The target is a DUF1844 domain-containing protein from Myxococcia: MKTEDKTNSNDSFPADEIPGINFSAFIFSLSHTANMQLEEAQNGGESGKAQLILAKQTIEILEMLKEKTQGNLERDEEKMLASLLFDLRMRFVEAKKKCI

The starting antibody Fv, with VH and VL each numbered sequentially, is: VH: QVQLQQSGTELKKPGASVKISCKATGYIFTVDPIEWIKQRPGHGLEWIGEIDPLDNLKNYNENFKGKATFTANTSSNTVYMQLSSLTSEDSAVYYCARLDFETDNTYWGQGTLVTVSA VL: DIVMTQSQKFMSTSVGDRVSVTCKASQNVSDDLAWYQEKPGQSPKTLIYSATTRNSGVPDRFTGSASGTDFTLTITNVQSEDLAEYFCQQIRRKPYTFGGGTKLEIK

Computed backbone of the complex, before any changes:
Amino acid sequence: MKTEDKTNSNDSFPADEIPGINFSAFIFSLSHTANMQLEEAQNGGESGKAQLILAKQTIEILEMLKEKTQGNLERDEEKMLASLLFDLRMRFVEAKKKCI
Amino acid sequence: QVQLQQSGTELKKPGASVKISCKATGYIFTVDPIEWIKQRPGHGLEWIGEIDPLDNLKNYNENFKGKATFTANTSSNTVYMQLSSLTSEDSAVYYCARLDFETDNTYWGQGTLVTVSA
Amino acid sequence: DIVMTQSQKFMSTSVGDRVSVTCKASQNVSDDLAWYQEKPGQSPKTLIYSATTRNSGVPDRFTGSASGTDFTLTITNVQSEDLAEYFCQQIRRKPYTFGGGTKLEIK
């Protein structure tokens, strides 16, 4: 990928052209994973119970991140993490009801 | 209407401790952290720290570690700040405040005067 | 820690005047800045949040503005009830630090 006006890069694929991850993108990807697991949990049975367990583990990872990062997040990051956790906890309760 | 109701004025001797309460009404108590702020004449406003009532996580300004301790009681929608080993430098008005995650608006309590004298 | 500087400790003005209270952040705080009004004998109340958003019930003669790390609270048509101390606070990164305050006197 090369443009006439804005590229000083060589013909190879430089590492700095790969989009970097930031904290917000990371926690969003975890929340998306948990939401997919919660959707699959609605199918019930042993497969649904397994997905529910995986979703709970993903939510626990986000909770651990909140604890480990406390005091170190910028305002936007803190608000996003709080919002994602709130939504996931509510969806977990709903998914658990349907799995029984 | 959002309201933060703090406990009343405290008169204490040096070396004692004090526990200030802050009862929240008019919103879902666990959706936002509660901030604590110190106001001493001539020293402006100082952020003491915060408590998130949802998961009981706390963040303290370094200047107040060992001085302030936060707790919460979700069944009564109340947060508490305890100040230990009181000195005259702890004489101040203390505020609790709700910092709304959604809007970044801040809702202030009425303040609690703590006076430390022999 | 992010230092918030209000360089004017005192300002004196007259009813009907325009006054600007300034606040400078030591680093970028985006729009994560609030302005508070503390009238004598009362607790602080929020005038402006998110640098420019006026709180409910605040007269439109109070305006918040920002340029980089420089923040301004402008009061037009100053009224006698505007006698207060004005504080800025950043909520970008903890600790959420305050400016030193500006006392506005009405002649």
């Amino acid at each position: 990928m090369k443009t006439e006006d804005k590229t000083n890069s060589n013909d190879s694929f430089p590492a700095d052209e790969i989009p970097g991850i930031n904290f917000s993108a990371f926690i969003f990807s975890l929340s998306h994973t948990a939401n997919m697991q919660l959707e699959e949990a609605q199918n019930g049975g042993e497969s649904g119970k397994a997905q529910l367990i995986l979703a709970k583990q993903t939510i626990e990872i986000l909770e651990m991140l909140k604890e480990k990062t406390q005091g170190n997040l910028e305002r936007d990051e803190e608000k996003m993490l709080a919002s994602l956790l709130f939504d996931l906890r509510m969806r977990f309760v709903e998914a658990k009801k349907k799995c029984i | 209407q959002v309201q933060l109701q703090q406990s009343g004025t405290e008169l204490k001797k040096p070396g004692a401790s004090v526990k200030i309460s802050c009862k929240a009404t008019g919103y879902i108590f666990t959706v936002d952290p509660i901030e604590w702020i110190k106001q001493r004449p001539g020293h402006g406003l100082e952020w003491i720290g915060e408590i998130d009532p949802l998961d009981n996580l706390k963040n303290y300004n370094e200047n107040f570690k060992g001085k302030a301790t936060f707790t919460a009681n979700t069944s009564s929608n109340t947060v508490y700040m305890q100040l230990s080993s009181l000195t005259s430098e702890d004489s101040a008005v203390y505020y609790c405040a709700r910092l709304d995650f959604e809007t970044d608006n801040t809702y202030w309590g009425q303040g609690t005067l703590v006076t430390v004298s022999a | 820690d992010i230092v918030m500087t209000q360089s004017q400790k005192f300002m004196s003005t007259s009813v009907g005047d325009r006054v600007s209270v300034t606040c400078k952040a030591s680093q970028n705080v985006s729009d994560d800045l609030a302005w508070y009004q503390e009238k004598p004998g009362q607790s602080p109340k929020t005038l402006i949040y998110s640098a420019t958003t006026r709180n409910s019930g605040v007269p439109d003669r109070f305006t918040g503005s920002a340029s980089g790390t420089d923040f301004t609270l402008t009061i037009t048509n100053v009224q006698s009830e505007d006698l207060a101390e004005y504080f800025c606070q950043q909520i970008r990164r903890k600790p959420y630090t305050f400016g030193g305050g500006t006392k506005l006197e009405i002649k």

All structures and outcomes described here are computational predictions, and none has been confirmed by experiment.

The first mutant, VH L54I/VH D104S/VL I91L, is expected to be a much weaker binder than the starting design. Originally, VH D104 forms salt bridges with target R75 and K79, VL I91 rests against R75, and VH L54 grazes target R89. The mutant cannot be placed reliably; losing the carboxylate is a plausible cause, but the swaps are not separated.

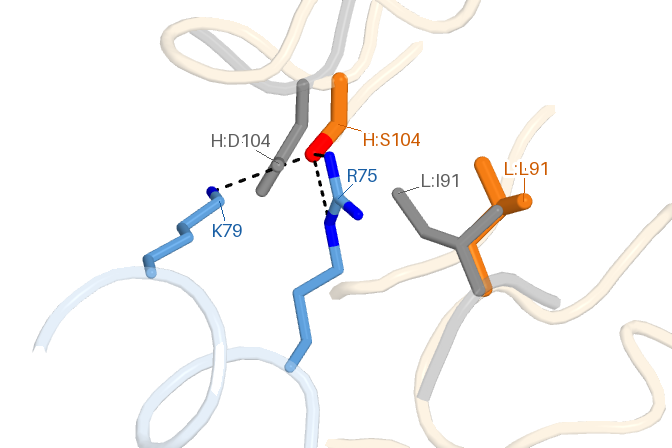
VH D104S/VL I91L near target R75 and K79, with old side chains gray, new ones orange and target residues blue. In every panel, a dashed line is a polar contact in that particular model; the text goes by what most predictions agree on, which may be fewer bonds.

VL R92D is predicted to impair binding. The arginine pairs with target E74 and D76 while its backbone hydrogen-bonds to that of target R75. No dependable pose emerges with aspartate, whose charge probably repels this acidic patch.

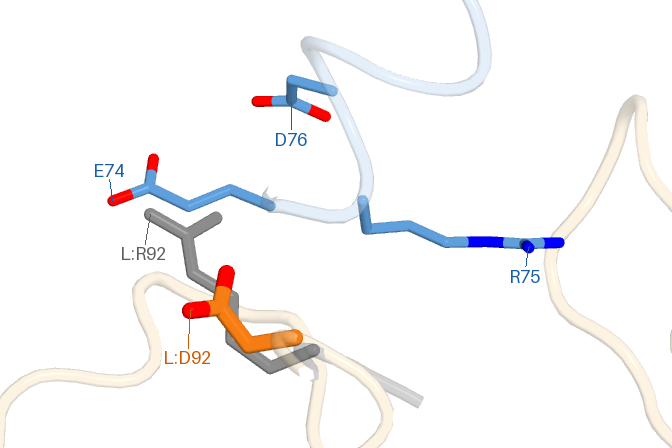
VL R92D beside target E74, R75 and D76.

VL R92K outperforms the starting design in silico and becomes the current lead. Lysine keeps the packing and salt bridge with target E74 and the backbone bond to R75, but releases D76. Elsewhere, VH L57 gains contact with target Q70, VH F101 loses its backbone bond to target K79, and VL K94 leaves target G71. Positive charge seems to suit this site, although the contacts do not explain lysine's advantage.

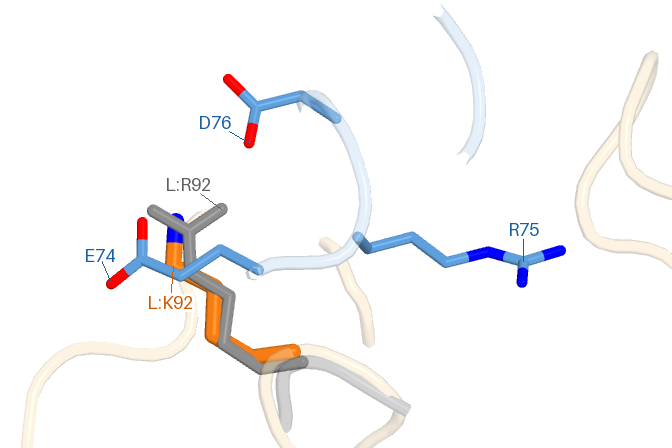
VL R92K beside target E74, R75 and D76.

With VH K58Q/L99W/D104I, predicted binding is far weaker. In the current lead, VH K58 makes a backbone hydrogen bond to target Q70, VH L99 lies against target R75, and VH D104 pairs with R75 and K79. Adding bulk while removing charge near R75 may be responsible, but the modelled complex is too uncertain to tell.

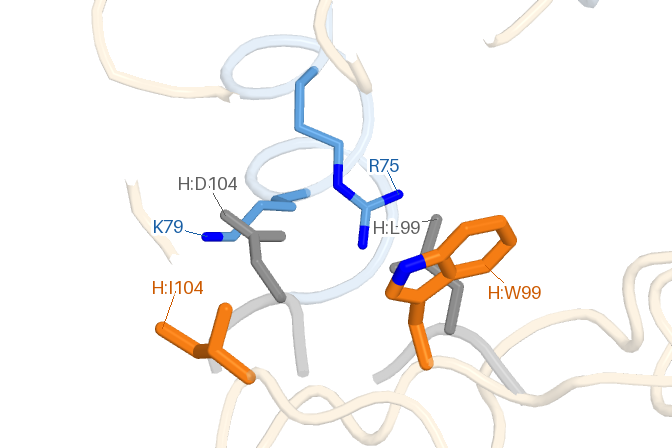
VH L99W/D104I laid onto the earlier design's pose, with target R75 and K79.

On its own, VH L99W is expected to hurt. Leucine sits against target R75, whereas tryptophan only brushes it. VH D104 also stops packing against target K79, and VL D32 comes near the like-charged target D76. The large, rigid indole appears to fit this space poorly.

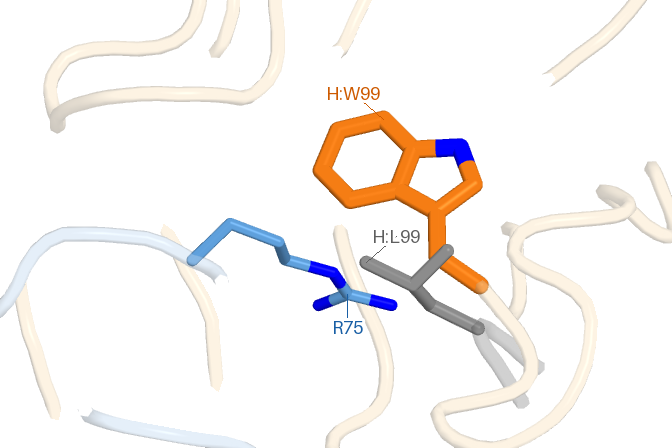
VH L99W next to target R75.

VH D104T is predicted to impair binding severely. Threonine is close to aspartate in size but cannot replace its salt bridges to target R75 and K79, and no reliable pose remains. Every mutant that removes this aspartate fares similarly, and this isolated swap suggests that its charge anchors the interface.

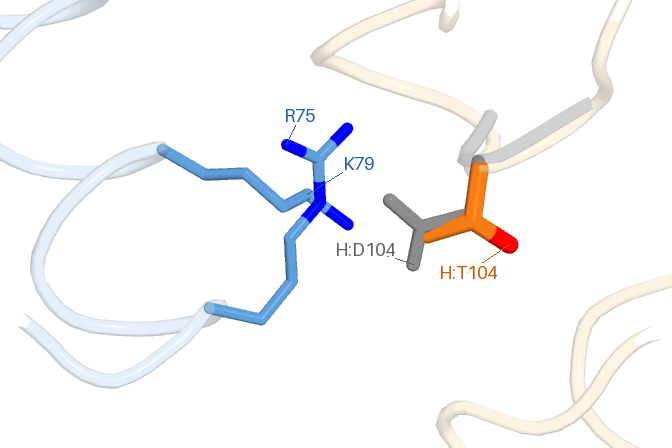
VH D104T laid onto the earlier design's pose, with target R75 and K79.

VH F101R leaves predicted binding about the same and is not adopted. Phenylalanine spreads across target R75, E78, K79 and A82; arginine keeps the A82 packing and makes a backbone hydrogen bond to K79. An aromatic ring therefore seems dispensable here.

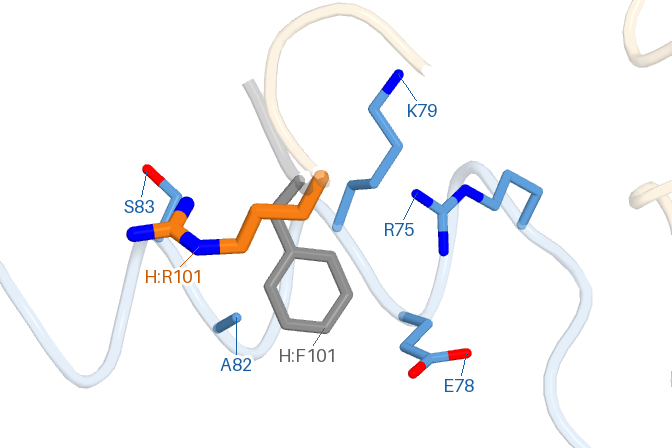
VH F101R among target R75, E78, K79, A82 and S83.

The VH L57W mutant underperforms the current lead in silico. Leucine lies along target K66, E67 and Q70, while tryptophan shifts to Q70 and G71, hydrogen-bonding to Q70. VH F101 regains its backbone bond to target K79 but leaves R75, and the bonds from VH D52 to target K66 and VH K58 to target Q70 disappear. The larger ring probably displaces more than it contributes.

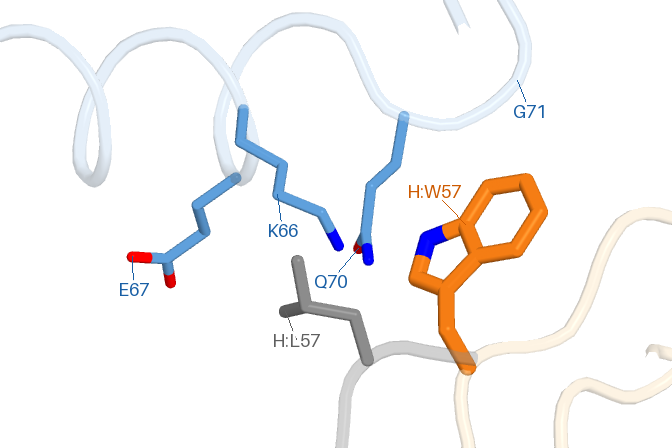
VH L57W with target K66, E67, Q70 and G71.

Predicted binding is weaker with VH L54K. The leucine makes only glancing contact with target R89, and lysine brings a positive charge close to that arginine. Repulsion likely outweighs the backbone bond that VH F101 recovers with target K79.

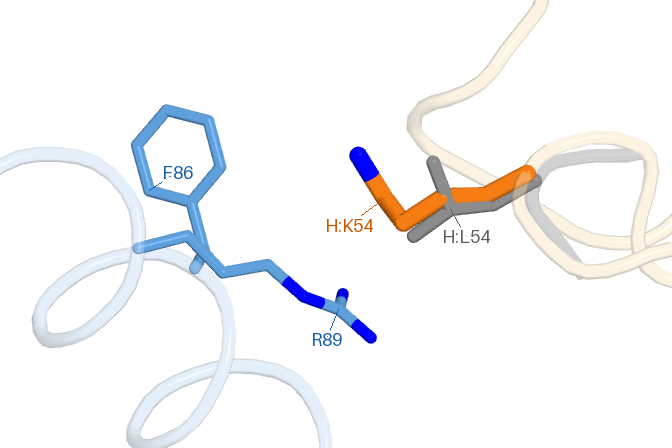
VH L54K near target F86 and R89.

The swap VH D52P is expected to hurt. Aspartate forms a salt bridge with target K66, whereas proline makes no lasting contact. Packing of VH F101 on target R75 and VH D104 on target K79 is also lost, although VH E102 gains a backbone bond to K79. Both the missing charge and proline's constraint on the loop could contribute.

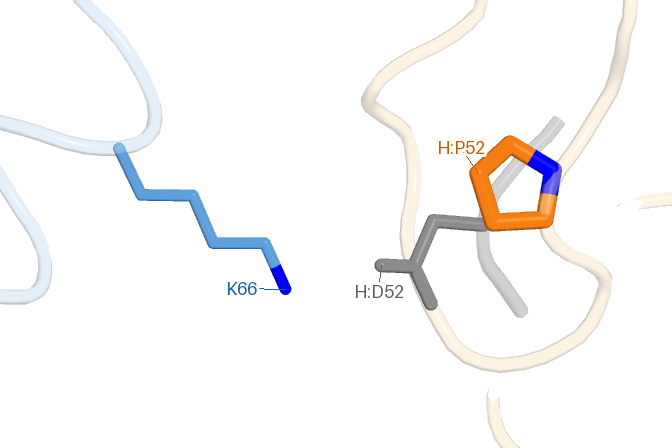
VH D52P next to target K66.

VH D100S is predicted to improve binding and joins VL R92K in the current lead. Both residues make the same backbone hydrogen bond to target R75, so the contacts leave the gain unexplained. Shedding a negative charge that has no target partner is one possible reason.

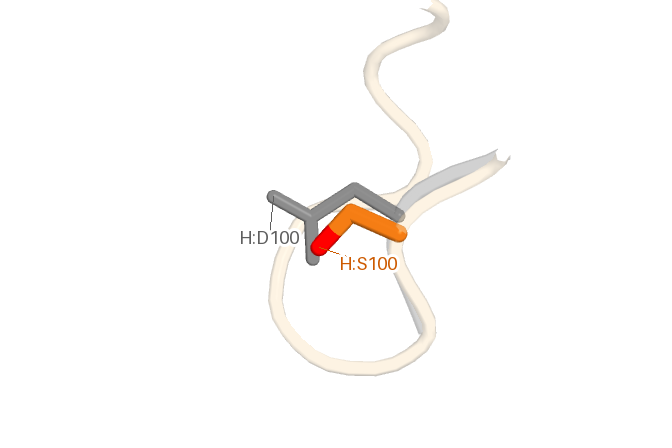
VH D100S, with no target residue close enough to be drawn.

VH N59S/VH F101V/VL D32Y is expected to be a weaker binder than this new lead. VH S59 hydrogen-bonds to target Q70, which asparagine only skimmed, and VL Y32 keeps contact with target R75 while adding packing and a hydrogen bond to D76. VL K92 and VL K94 also reach target D76 and G71, respectively. VH V101, however, engages only K79 of the target helix that phenylalanine covered. That loss may offset the additions, though no swap can be blamed individually.

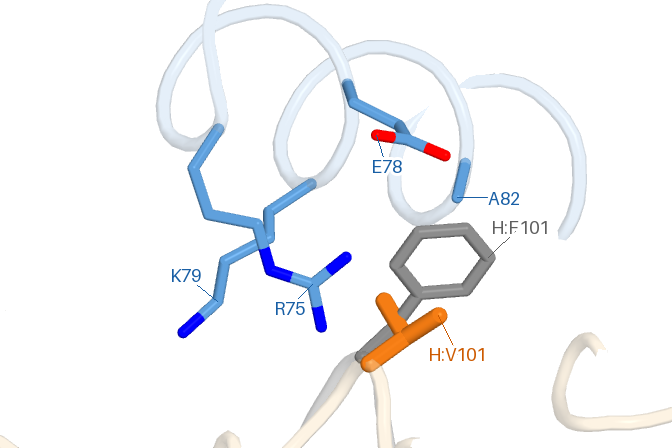
VH F101V with target R75, E78, K79 and A82.

For VH F101Q/VH T106I/VL K92R, predicted binding is much weaker. Glutamine scarcely reaches target R75, E78, K79 and A82, and VH position 106 has no steady contact before or after. VL R92 restores the salt bridge to target D76 but reverses an earlier favorable swap. The reversion and the lost packing may both matter.

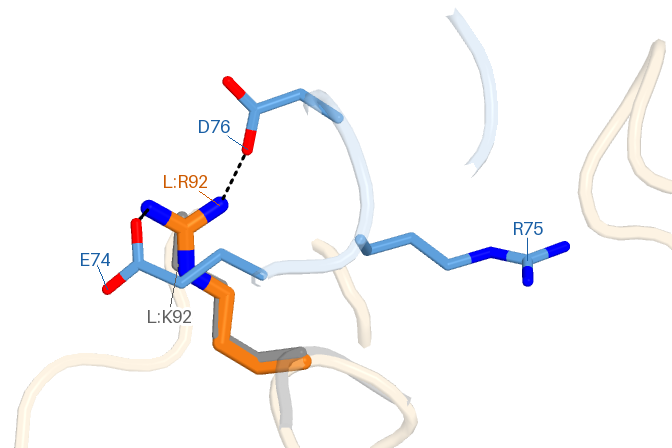
VL K92R beside target E74, R75 and D76.

VL Y96F is expected to make little difference, and the current lead keeps tyrosine. Removing the hydroxyl eliminates a hydrogen bond to target E78 and leaves only faint contact. That bond seems to add little, perhaps because VL K94 already pairs with E78.

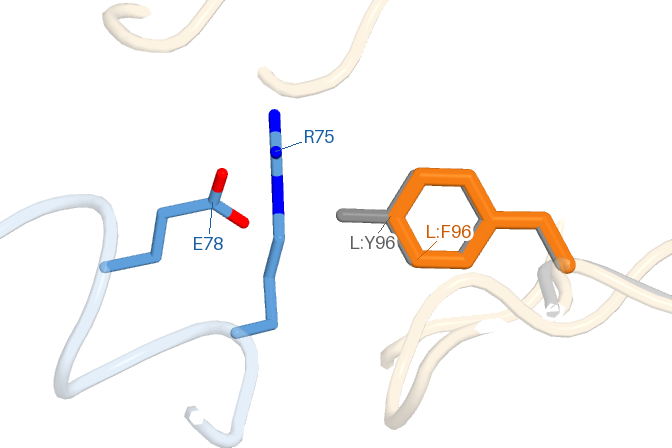
VL Y96F near target R75 and E78.

VH L57Y underperforms in silico by a wide margin. Tyrosine keeps leucine's packing against target K66 and E67 but loses Q70, a modest change that hardly explains so large an effect. Together with the tryptophan result, it suggests that this site accommodates large aromatic rings poorly.

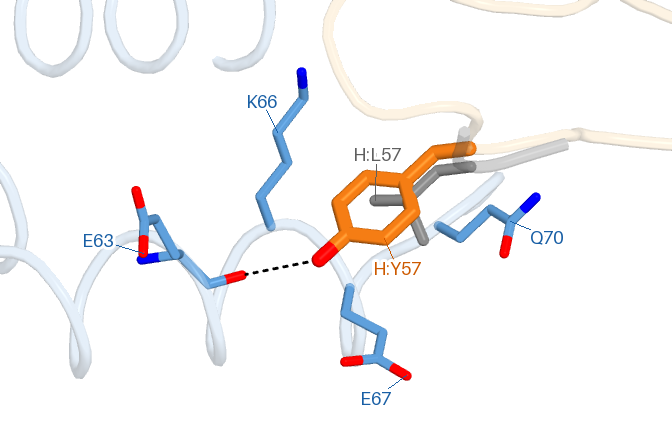
VH L57Y with target E63, K66, E67 and Q70.

VH F101L/VH E102K/VL S30K is expected to be a stronger binder, and all three swaps are kept. VL K30 forms a salt bridge with target D76, where serine had no stable contact. VH L101 still packs against target E78 and K79 while giving up R75 and A82, and VH K102 just grazes K79, where glutamate had no steady partner. The new charge pair is an appealing explanation, but its contribution is not isolated.

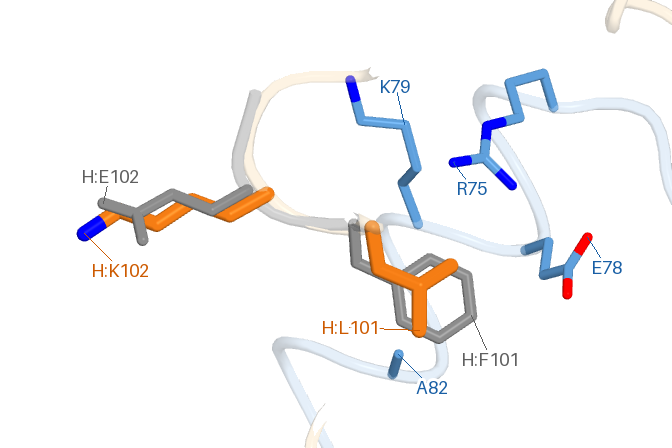
VH F101L/E102K with target R75, E78, K79 and A82.

The best design overall carries VH D100S/F101L/E102K and VL S30K/R92K. Its interface is confidently modelled, and its predicted binding is far stronger than that of the starting design.

Its sequence is: VH: QVQLQQSGTELKKPGASVKISCKATGYIFTVDPIEWIKQRPGHGLEWIGEIDPLDNLKNYNENFKGKATFTANTSSNTVYMQLSSLTSEDSAVYYCARLSLKTDNTYWGQGTLVTVSA VL: DIVMTQSQKFMSTSVGDRVSVTCKASQNVKDDLAWYQEKPGQSPKTLIYSATTRNSGVPDRFTGSASGTDFTLTITNVQSEDLAEYFCQQIKRKPYTFGGGTKLEIK

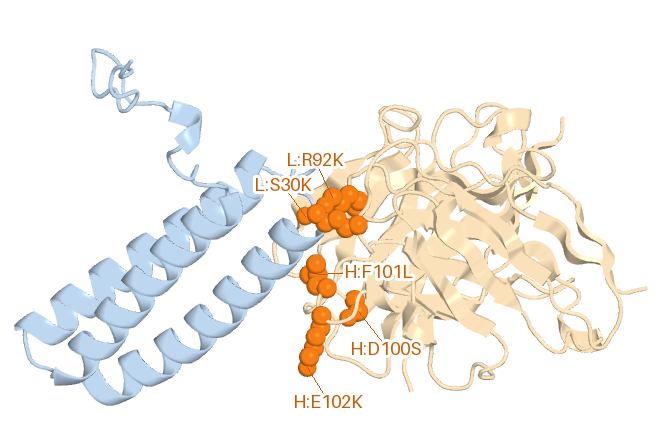
The whole final complex, with the target pale blue, the binder pale orange and side chains that differ from the start as orange spheres.

Against this target, the predictions favor complementary charges around closely fitting side chains. The best-supported anchor is VH D104, an acid facing target R75 and K79, while VH D52 and VH D55 meet target K66. The target's acidic E74, D76 and E78 are matched by basic residues at VL positions 30, 92, 93 and 94, with lysine preferred at 92.

Leucine is favored at VH 57, along target K66, E67 and Q70, and at VH 99, against R75. Serine is preferred to aspartate at VH 100, where the contact is a backbone hydrogen bond. VH 101 accepts phenylalanine, arginine or, in combination, leucine, and VL 96 accepts tyrosine or phenylalanine. The predictions argue against removing the VH 104 carboxylate, and against large aromatics at VH 57 or 99, proline at VH 52, aspartate at VL 92, and lysine at VH 54 beside target R89.